Fitting a minibinder to a dioxygenase beta subunit

How does a small helical protein grip a surface that mixes charged side chains, aromatic rings and exposed backbone? Covering greasy groups pays, but stripping water from polar ones costs energy unless they find new partners. Here that surface belongs to the beta subunit of an aromatic-ring-hydroxylating dioxygenase from Pseudomonadota. The structures and binding effects that follow may be plausible, but all are computed, none measured.

The target: MIEFQTLALVDTLQAAYIRSLNSKDMKGWLACFAPGNGQYECRTSESDEQDLHLPLMLDDCYARLQDRVLFITEVWSGTYTDYATRHFVQRISAQRGADGLYQVTTNFMVAYTTARRQTEILVAGRYEDDIAVDKTAATFVRKRAILDTITTPRYLVYPI

The starting binder, 63 residues long: SLEERFYRVLREVEEKLRKNDPEKYARVKGQIDFAVQQMAKMDKKERDKAIKNMIKYLEKLAQ

Backbone model:
């Protein structure tokens, strides 16, 4: 059984993560990860089923998370018409793993709203996260965003 | 064309990195490939801006 305080910290972390993405705050996004140790992956369910390990995004060390933030700033900034995203998330399960990390599964759906004021579903899927929790804070050691499909109605710039 | 220049710069920088700094090449290759894939979905105006930024990024990367 996971204590209420631990679940509150987990949920606070996830709220900070999606708030950062929805406000395009890449410093805030990076701050959600364990310093020097965090990892991020974005892949599809189809890849898992076919045993193809071809993620859309793979940051398997902290330096690559930093590179992703830099890449967004240098390559993507100023290139696209602005749009709004809104993540809807629901934690499905949480359990303490043998390594002392919390394994948390969360359903997500991301709506996006274009400059033409049309709101559509950008993508849906699940997070499979490994989260370190101490007395006052939680951080992602690993976040895996698993998309239900590779086909999205528009190109992706930010992590999911 | 801008697109022809982009792919020429990309080839030259990747070859240089592969030979001179293979660890850096391995570190950045995935993001570059993902970006090219996403740029193919952009309209021409957005894509041209992304290509110009990518050329600058690639040239700095090869220094």
């Amino acid at each position: 059984m996971i204590e209420f305080q631990t679940l509150a910290l987990v949920d606070t972390l996830q709220a900070a993560y999606i708030r950062s993405l929805n406000s395009k705050d890449m410093k805030g996004w990076l701050a959600c990860f364990a310093p020097g140790n965090g990892q991020y992956e974005c892949r599809t369910s189809e890849s898992d089923e076919q045993d193809l390990h071809l993620p859309l995004m793979l940051d398997d060390c902290y330096a690559r998370l930093q590179d992703r933030v830099l890449f967004i700033t240098e390559v993507w900034s100023g290139t696209y018409t602005d749009y709004a995203t809104r993540h809807f998330v629901q934690r499905i399960s949480a359990q303490r793993g043998a390594d002392g990390l919390y394994q948390v599964t969360t359903n997500f759906m991301v709506a996006y709203t274009t400059a033409r004021r049309q709101t559509e579903i950008l993508v849906a899927g699940r997070y499979e996260d490994d989260i370190a929790v101490d007395k006052t804070a939680a951080t992602f050691v690993r976040k895996r965003a698993i998309l239900d499909t590779i086909t999205t109605p528009r190109y992706l710039v930010y992590p999911i | 064309s801008l697109e022809e220049r982009f792919y020429r710069v990309l080839r030259e920088v990747e070859e240089k990195l592969r030979k001179n700094d293979p660890e850096k090449y391995a570190r950045v290759k995935g993001q570059i490939d993902f970006a090219v894939q996403q740029m193919a979905k952009m309209d021409k105006k957005e894509r041209d801006k992304a290509i110009k930024n990518m050329i600058k990024y690639l040239e700095k990367l090869a220094q």

The binder presents its second helix (here positions 26 to 41), a loop carrying position 42, and its third helix (positions 46 to 60). Every swap is in the binder, and residues in three-letter form are the target's unless marked otherwise.

1. Consider glutamine 31 to aspartate with phenylalanine 34 to leucine. Does the pair raise, lower or preserve binding? It is predicted to lower it. Glutamine lies against Arg68 and Phe71; aspartate forms a salt bridge with Arg68 but approaches the like-charged Asp59. Leucine keeps Met57 and loses Leu56. Either repulsion or thinner packing could be responsible.

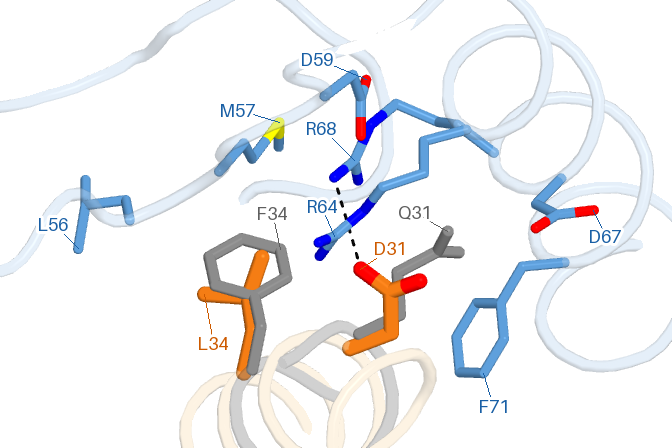
Glutamine 31 to aspartate and phenylalanine 34 to leucine near Met57, Asp59 and Arg68, with old side chains gray, new ones orange and target residues blue. Throughout, dashed lines are the polar contacts of just the one model drawn; the text counts only contacts that most of the models share.

2. What do arginine 27 to methionine and glutamine 31 to asparagine do to complex formation? It is predicted to be disfavoured. Methionine trades a salt bridge with Asp67 for contact with Cys61, Ala63 and Arg64. Asparagine hydrogen-bonds to Asp67 and Arg68, perhaps only replacing bonds they already make with water.

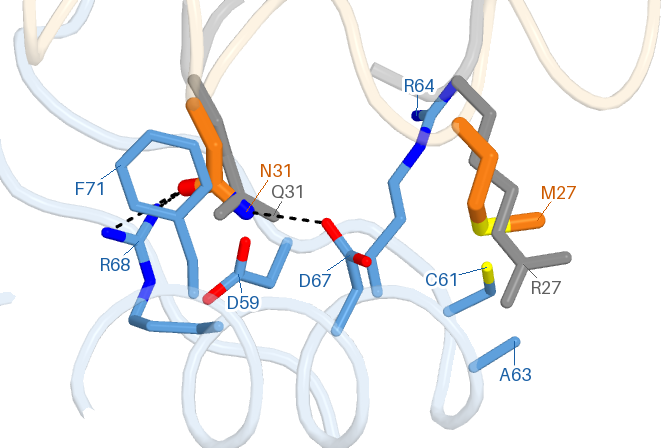
Arginine 27 to methionine and glutamine 31 to asparagine near Arg64, Asp67 and Arg68.

3. Is the glutamine 31 to tryptophan mutant worse at binding than the running best? Yes, far worse in the prediction. The ring adds Asp59, Arg64 and Asp67 to glutamine's contacts, but probably crowds these charged groups.

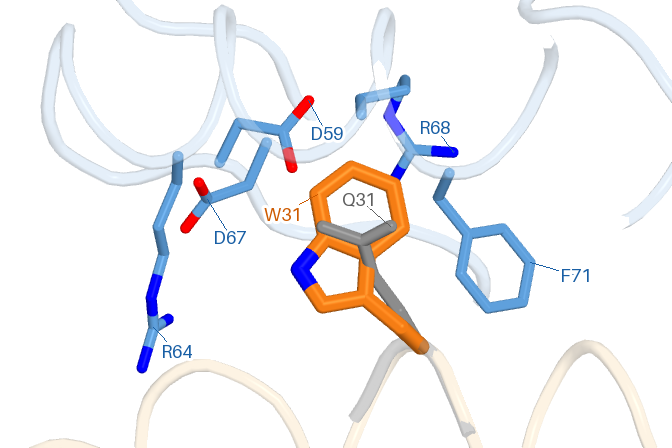
Glutamine 31 to tryptophan among Asp59, Arg64, Asp67, Arg68 and Phe71.

4. Changing alanine 50 to tryptophan, asparagine 53 to tyrosine and tyrosine 57 to tryptophan would impair recognition. True? True, and severely, by prediction. The original residues meet Thr79, the backbone of Val75 and Ser77, and Phe71. The mutant finds no reliable placement, so too much bulk is only a guess.

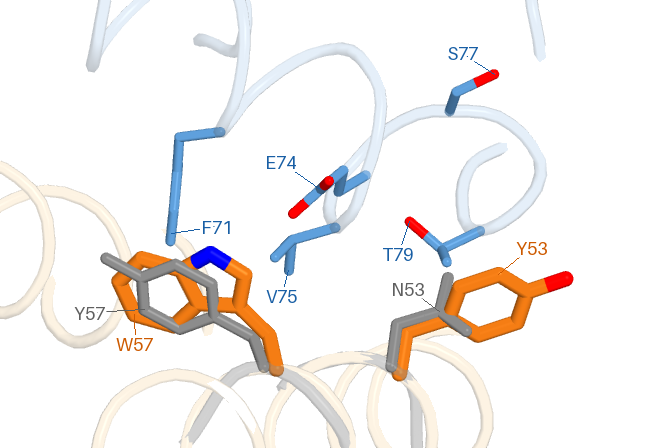
Asparagine 53 to tyrosine and tyrosine 57 to tryptophan near Phe71, Val75 and Ser77.

5. Take arginine 27 to valine, methionine 42 to tyrosine and lysine 49 to leucine. Does binding rise, fall or hold? Predicted binding falls sharply. Positions 42 and 49 keep their partners, but valine, now against Arg64, gives up the Asp67 salt bridge. Position 31 also loses Arg68, suggesting that the second helix shifts.

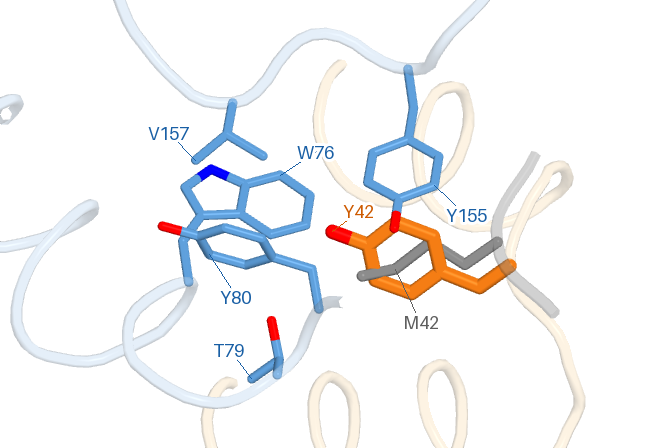
Methionine 42 to tyrosine beside Trp76 and Tyr155.

6. Predict the effect of lysine 41 to glutamine, asparagine 53 to aspartate and lysine 60 to glycine. Complex formation is expected to be disfavoured. Packing on Tyr155, hydrogen bonds to the Val75 and Ser77 backbone, and a salt bridge with Glu74 all disappear. Aspartate cannot donate to backbone carbonyls as asparagine can, which may contribute.

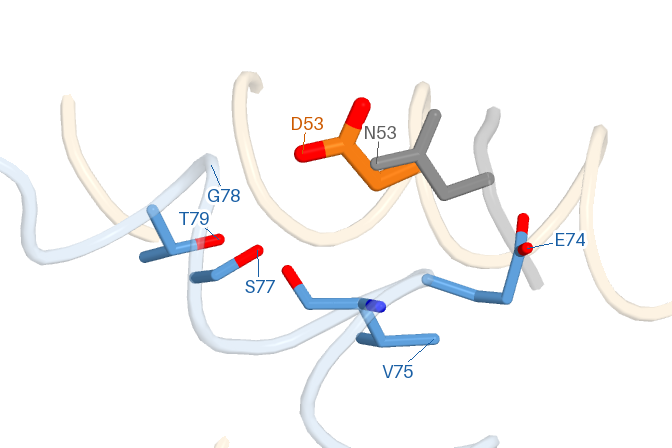
Asparagine 53 to aspartate near Val75, Ser77 and Thr79.

7. Does lysine 41 to leucine bind worse than the running best? No, they are predicted to be comparable. Both rest on Tyr155, so a hydrocarbon stretch seems sufficient here. The starting design stays.

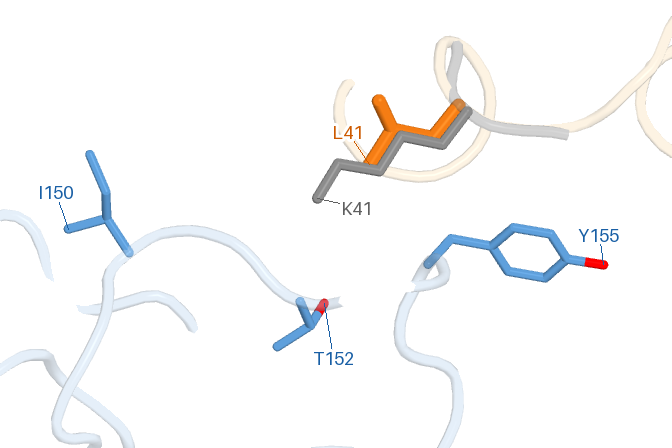
Lysine 41 to leucine beside Thr152 and Tyr155.

8. Glutamine 31 to leucine would impair recognition. True? Not true; recognition is predicted to improve. Leucine keeps Arg68 and Phe71 and adds Asp67. It plausibly covers the phenyl ring and arginine's hydrocarbon stem without tryptophan's bulk. This becomes the running best.

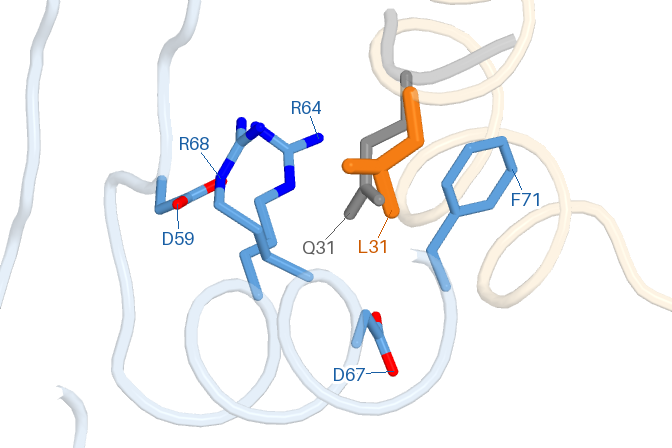
Glutamine 31 to leucine against Asp67, Arg68 and Phe71.

9. Consider isoleucine 32 to arginine. Does it raise, lower or preserve binding? It lowers modelled binding. Isoleucine only grazes Phe71, and arginine finds no lasting partner. The backbone hydrogen bond from position 26 to Arg64 also goes, hinting at an indirect effect.

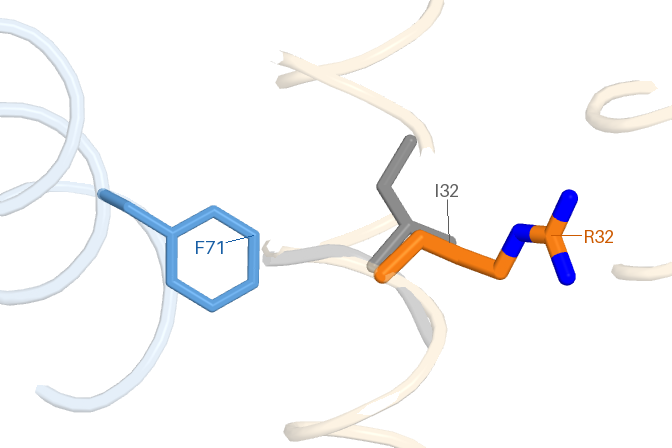
Isoleucine 32 to arginine near Phe71.

10. How does complex formation respond to alanine 50 to leucine with asparagine 53 to lysine? It is predicted to be favoured. Alanine reaches only Thr79, whereas leucine also covers Val75 and Trp76. Lysine keeps the bond to the Ser77 backbone and lies along Val75 and Thr79. Fuller packing may outweigh losses elsewhere, including the Glu74 salt bridge. Both swaps join the running best.

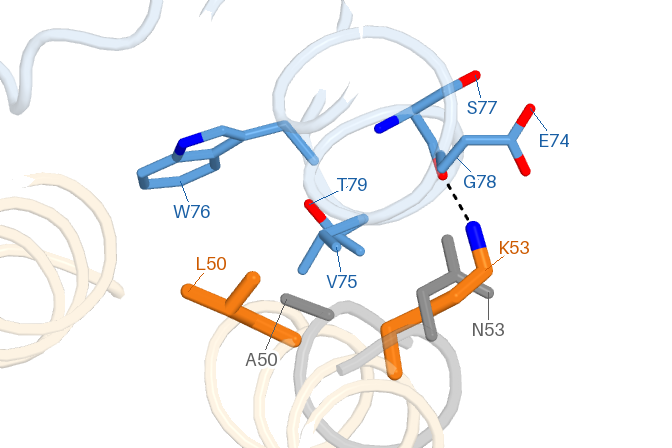
Alanine 50 to leucine and asparagine 53 to lysine near Val75, Trp76, Ser77 and Thr79.

11. Is a mutant with leucine 31 to tyrosine, leucine 50 to alanine and tyrosine 57 to valine worse than the running best? Yes, it is predicted to be much worse. The old side chains together cover Phe71, Val75 and Trp76. No dependable arrangement emerges for the new ones, so contacts cannot identify a culprit.

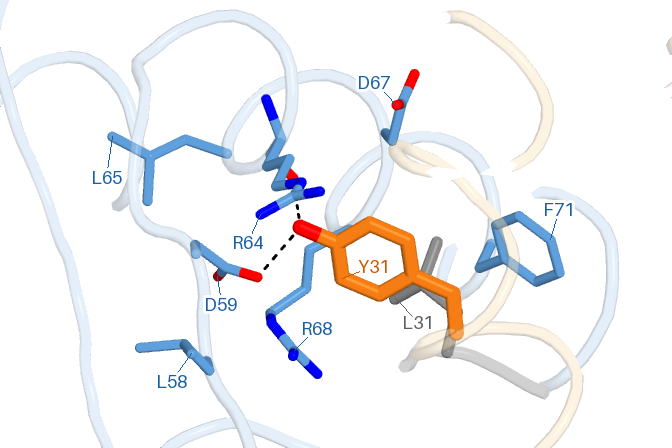
Leucine 31 to tyrosine near Asp67, Arg68 and Phe71.

12. Alanine 26 to glutamate would impair recognition. True? Not true; predicted recognition stays about steady. The hydrogen bond to Arg64 uses the binder's backbone, which either residue supplies. The swap is not kept.

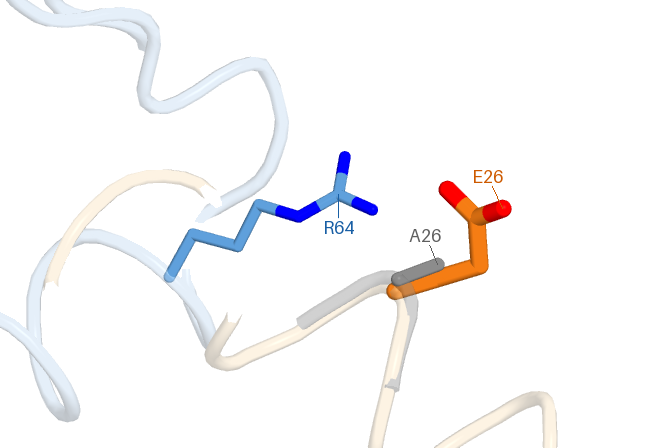
Alanine 26 to glutamate beside Arg64.

13. Take leucine 31 to alanine with phenylalanine 34 to leucine. Does binding rise, fall or hold? It falls steeply in the model. Alanine retains only Phe71, while position 34 keeps Met57 but loses Leu56 and Leu156. Shrinking both probably leaves the second helix loosely seated.

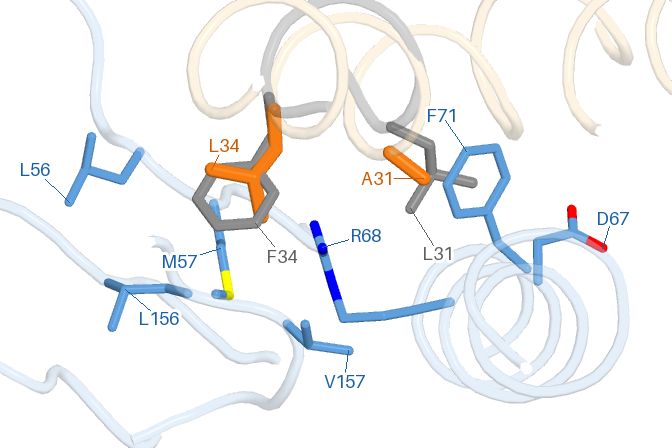
Leucine 31 to alanine and phenylalanine 34 to leucine near Leu56, Met57 and Phe71.

14. Predict the outcome of alanine 26 to tryptophan, alanine 35 to lysine and lysine 41 to serine. Complex formation is computed to be strongly disfavoured. The originals meet Arg64, Phe71 and Trp76, and Thr152 and Tyr155, respectively. Lysine may not fit against the rings at position 35, but without a trustworthy complex this remains conjecture.

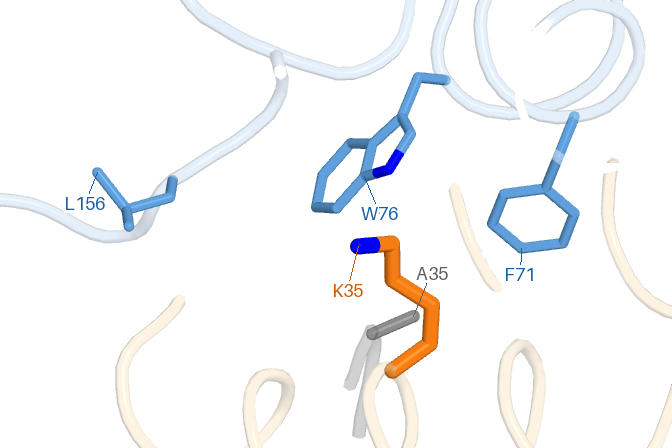
Alanine 35 to lysine near Phe71 and Trp76.

15. Do glutamine 37 to glutamate, glutamate 46 to leucine and lysine 49 to proline leave binding worse than the running best? Yes, worse by prediction. Position 37 had little contact to lose. Leucine still meets Tyr80 and Tyr155 but forfeits hydrogen bonds to Thr81 and Tyr155. Proline lets go of Thr79 and may distort the helix.

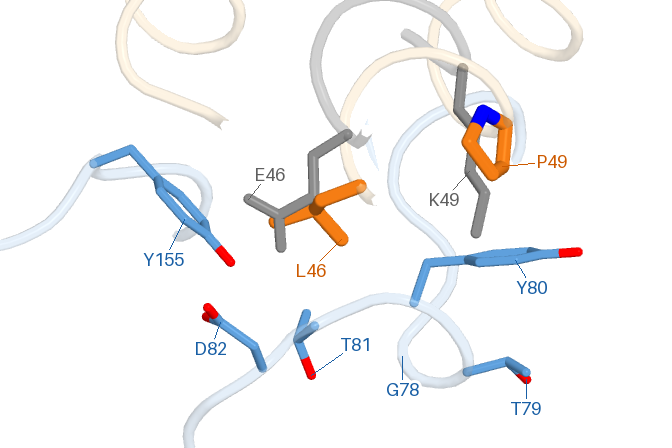
Glutamate 46 to leucine and lysine 49 to proline near Thr79, Thr81 and Tyr155.

16. Changing phenylalanine 34 to tyrosine, methionine 42 to leucine and leucine 50 to isoleucine would impair recognition. True? True, the prediction says. Tyrosine abandons Leu56, Met57 and Leu156 for Trp76, position 42 loses Trp76, and isoleucine loses Val75. These conservative swaps suggest that shape matters as well as greasiness.

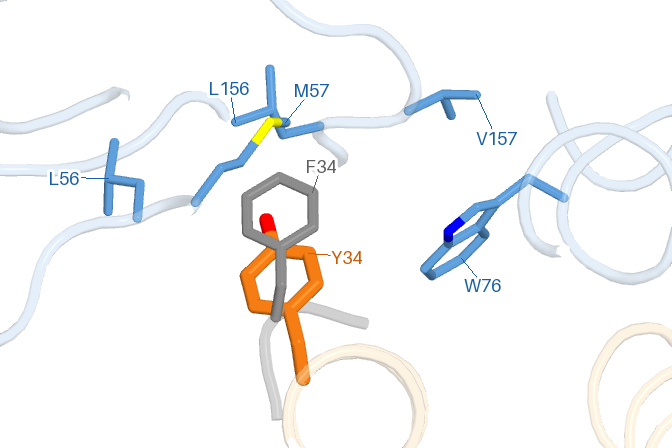
Phenylalanine 34 to tyrosine among Leu56, Met57, Trp76 and Leu156.

17. Consider leucine 31 to glycine, glutamine 38 to glutamate and methionine 42 to tyrosine. Is binding raised, lowered or preserved? Predicted binding is greatly lowered. Glutamate keeps glutamine's contacts and tyrosine hydrogen-bonds to Trp76, but glycine scarcely reaches Phe71. Emptying position 31 is a likely cause, though tyrosine 42 has now appeared in two large declines.

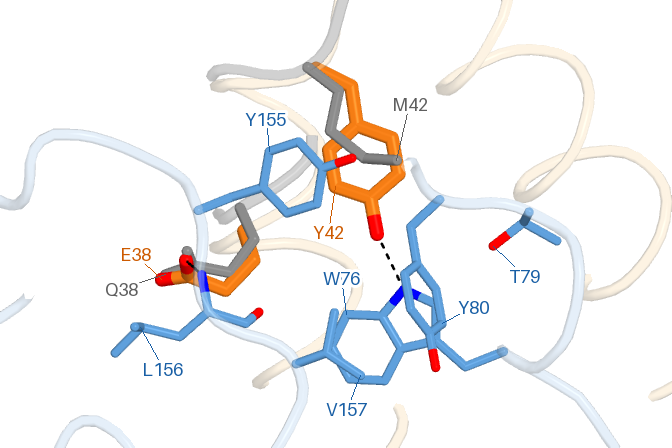
Glutamine 38 to glutamate and methionine 42 to tyrosine near Trp76, Tyr155 and Leu156.

18. What does phenylalanine 34 to glutamate do to complex formation? It is predicted to leave it roughly unaffected. Glutamate keeps Leu56 and Met57, bonds to the Leu58 backbone and forms salt bridges with Arg64 and Arg68. Losing Leu156 and approaching Asp59 may cancel those gains. The running best stands.

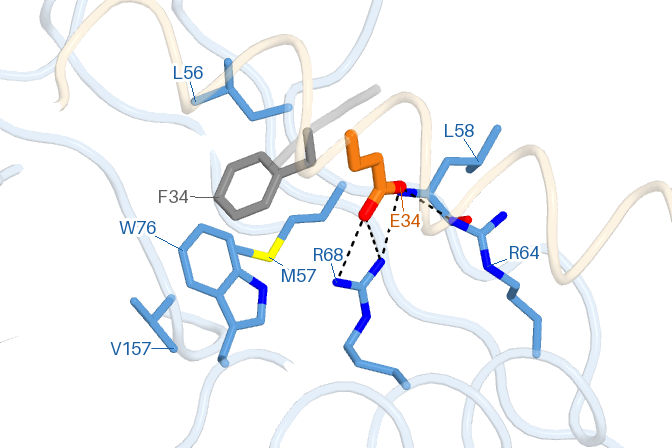
Phenylalanine 34 to glutamate near Met57, Leu58, Arg64 and Arg68.

19. Is the mutant with phenylalanine 34 to glutamate, glutamine 38 to alanine and glutamate 46 to histidine worse than the running best? No, it is predicted to be better. Glutamate 34 touches Met57 and pairs with Arg68. Alanine loses Leu156 but stays against Trp76 and Tyr155. Histidine gives up Tyr155, lies along Thr79, Tyr80 and Thr81, and keeps a hydrogen bond to Thr81. Since glutamate 34 alone changes little, the gain presumably needs one or both companions. All three are kept.

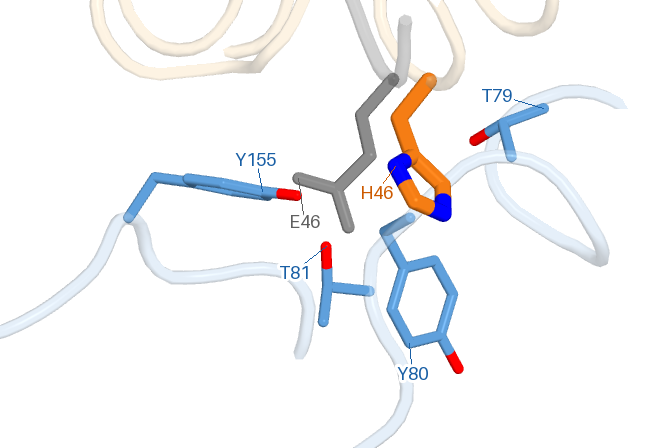
Glutamate 46 to histidine near Thr79, Tyr80, Thr81 and Tyr155.

That mutant is the overall best, with a confidently modelled interface and far better predicted binding than the start: SLEERFYRVLREVEEKLRKNDPEKYARVKGLIDEAVQAMAKMDKKHRDKLIKKMIKYLEKLAQ

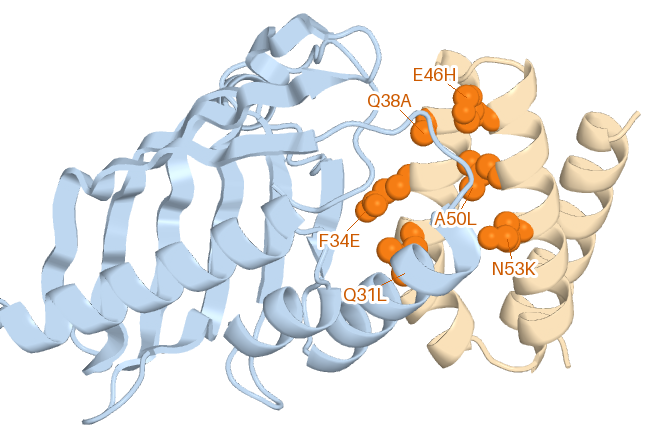
The final complex, with the target pale blue, the binder pale orange and side chains that differ from the start as orange spheres.

What, then, does this target want? The predictions favor a hydrophobic centre over Phe71, Val75, Trp76 and Tyr155. The clearest evidence is for a medium-sized aliphatic residue, leucine, at binder position 31. The binder's Leu50 and Lys53 help as a pair, while its Ala35, Ala38, Met42, Met54 and Tyr57 complete the cover, though none is tested alone.

Around that centre, the predictions favor matched polar partners: arginine at 27 for Asp67, glutamate at 34 for Arg68 (phenylalanine does about as well in a direct comparison), and histidine at 46 to hydrogen-bond with Thr81. Positions 26 and 41 tolerate some change. Avoid tryptophan at 31 and arginine at 32. On the weaker evidence of combined swaps, also avoid tiny or short polar residues at 31, lysine at 35, tyrosine at 42, and proline or several added large rings in the third helix.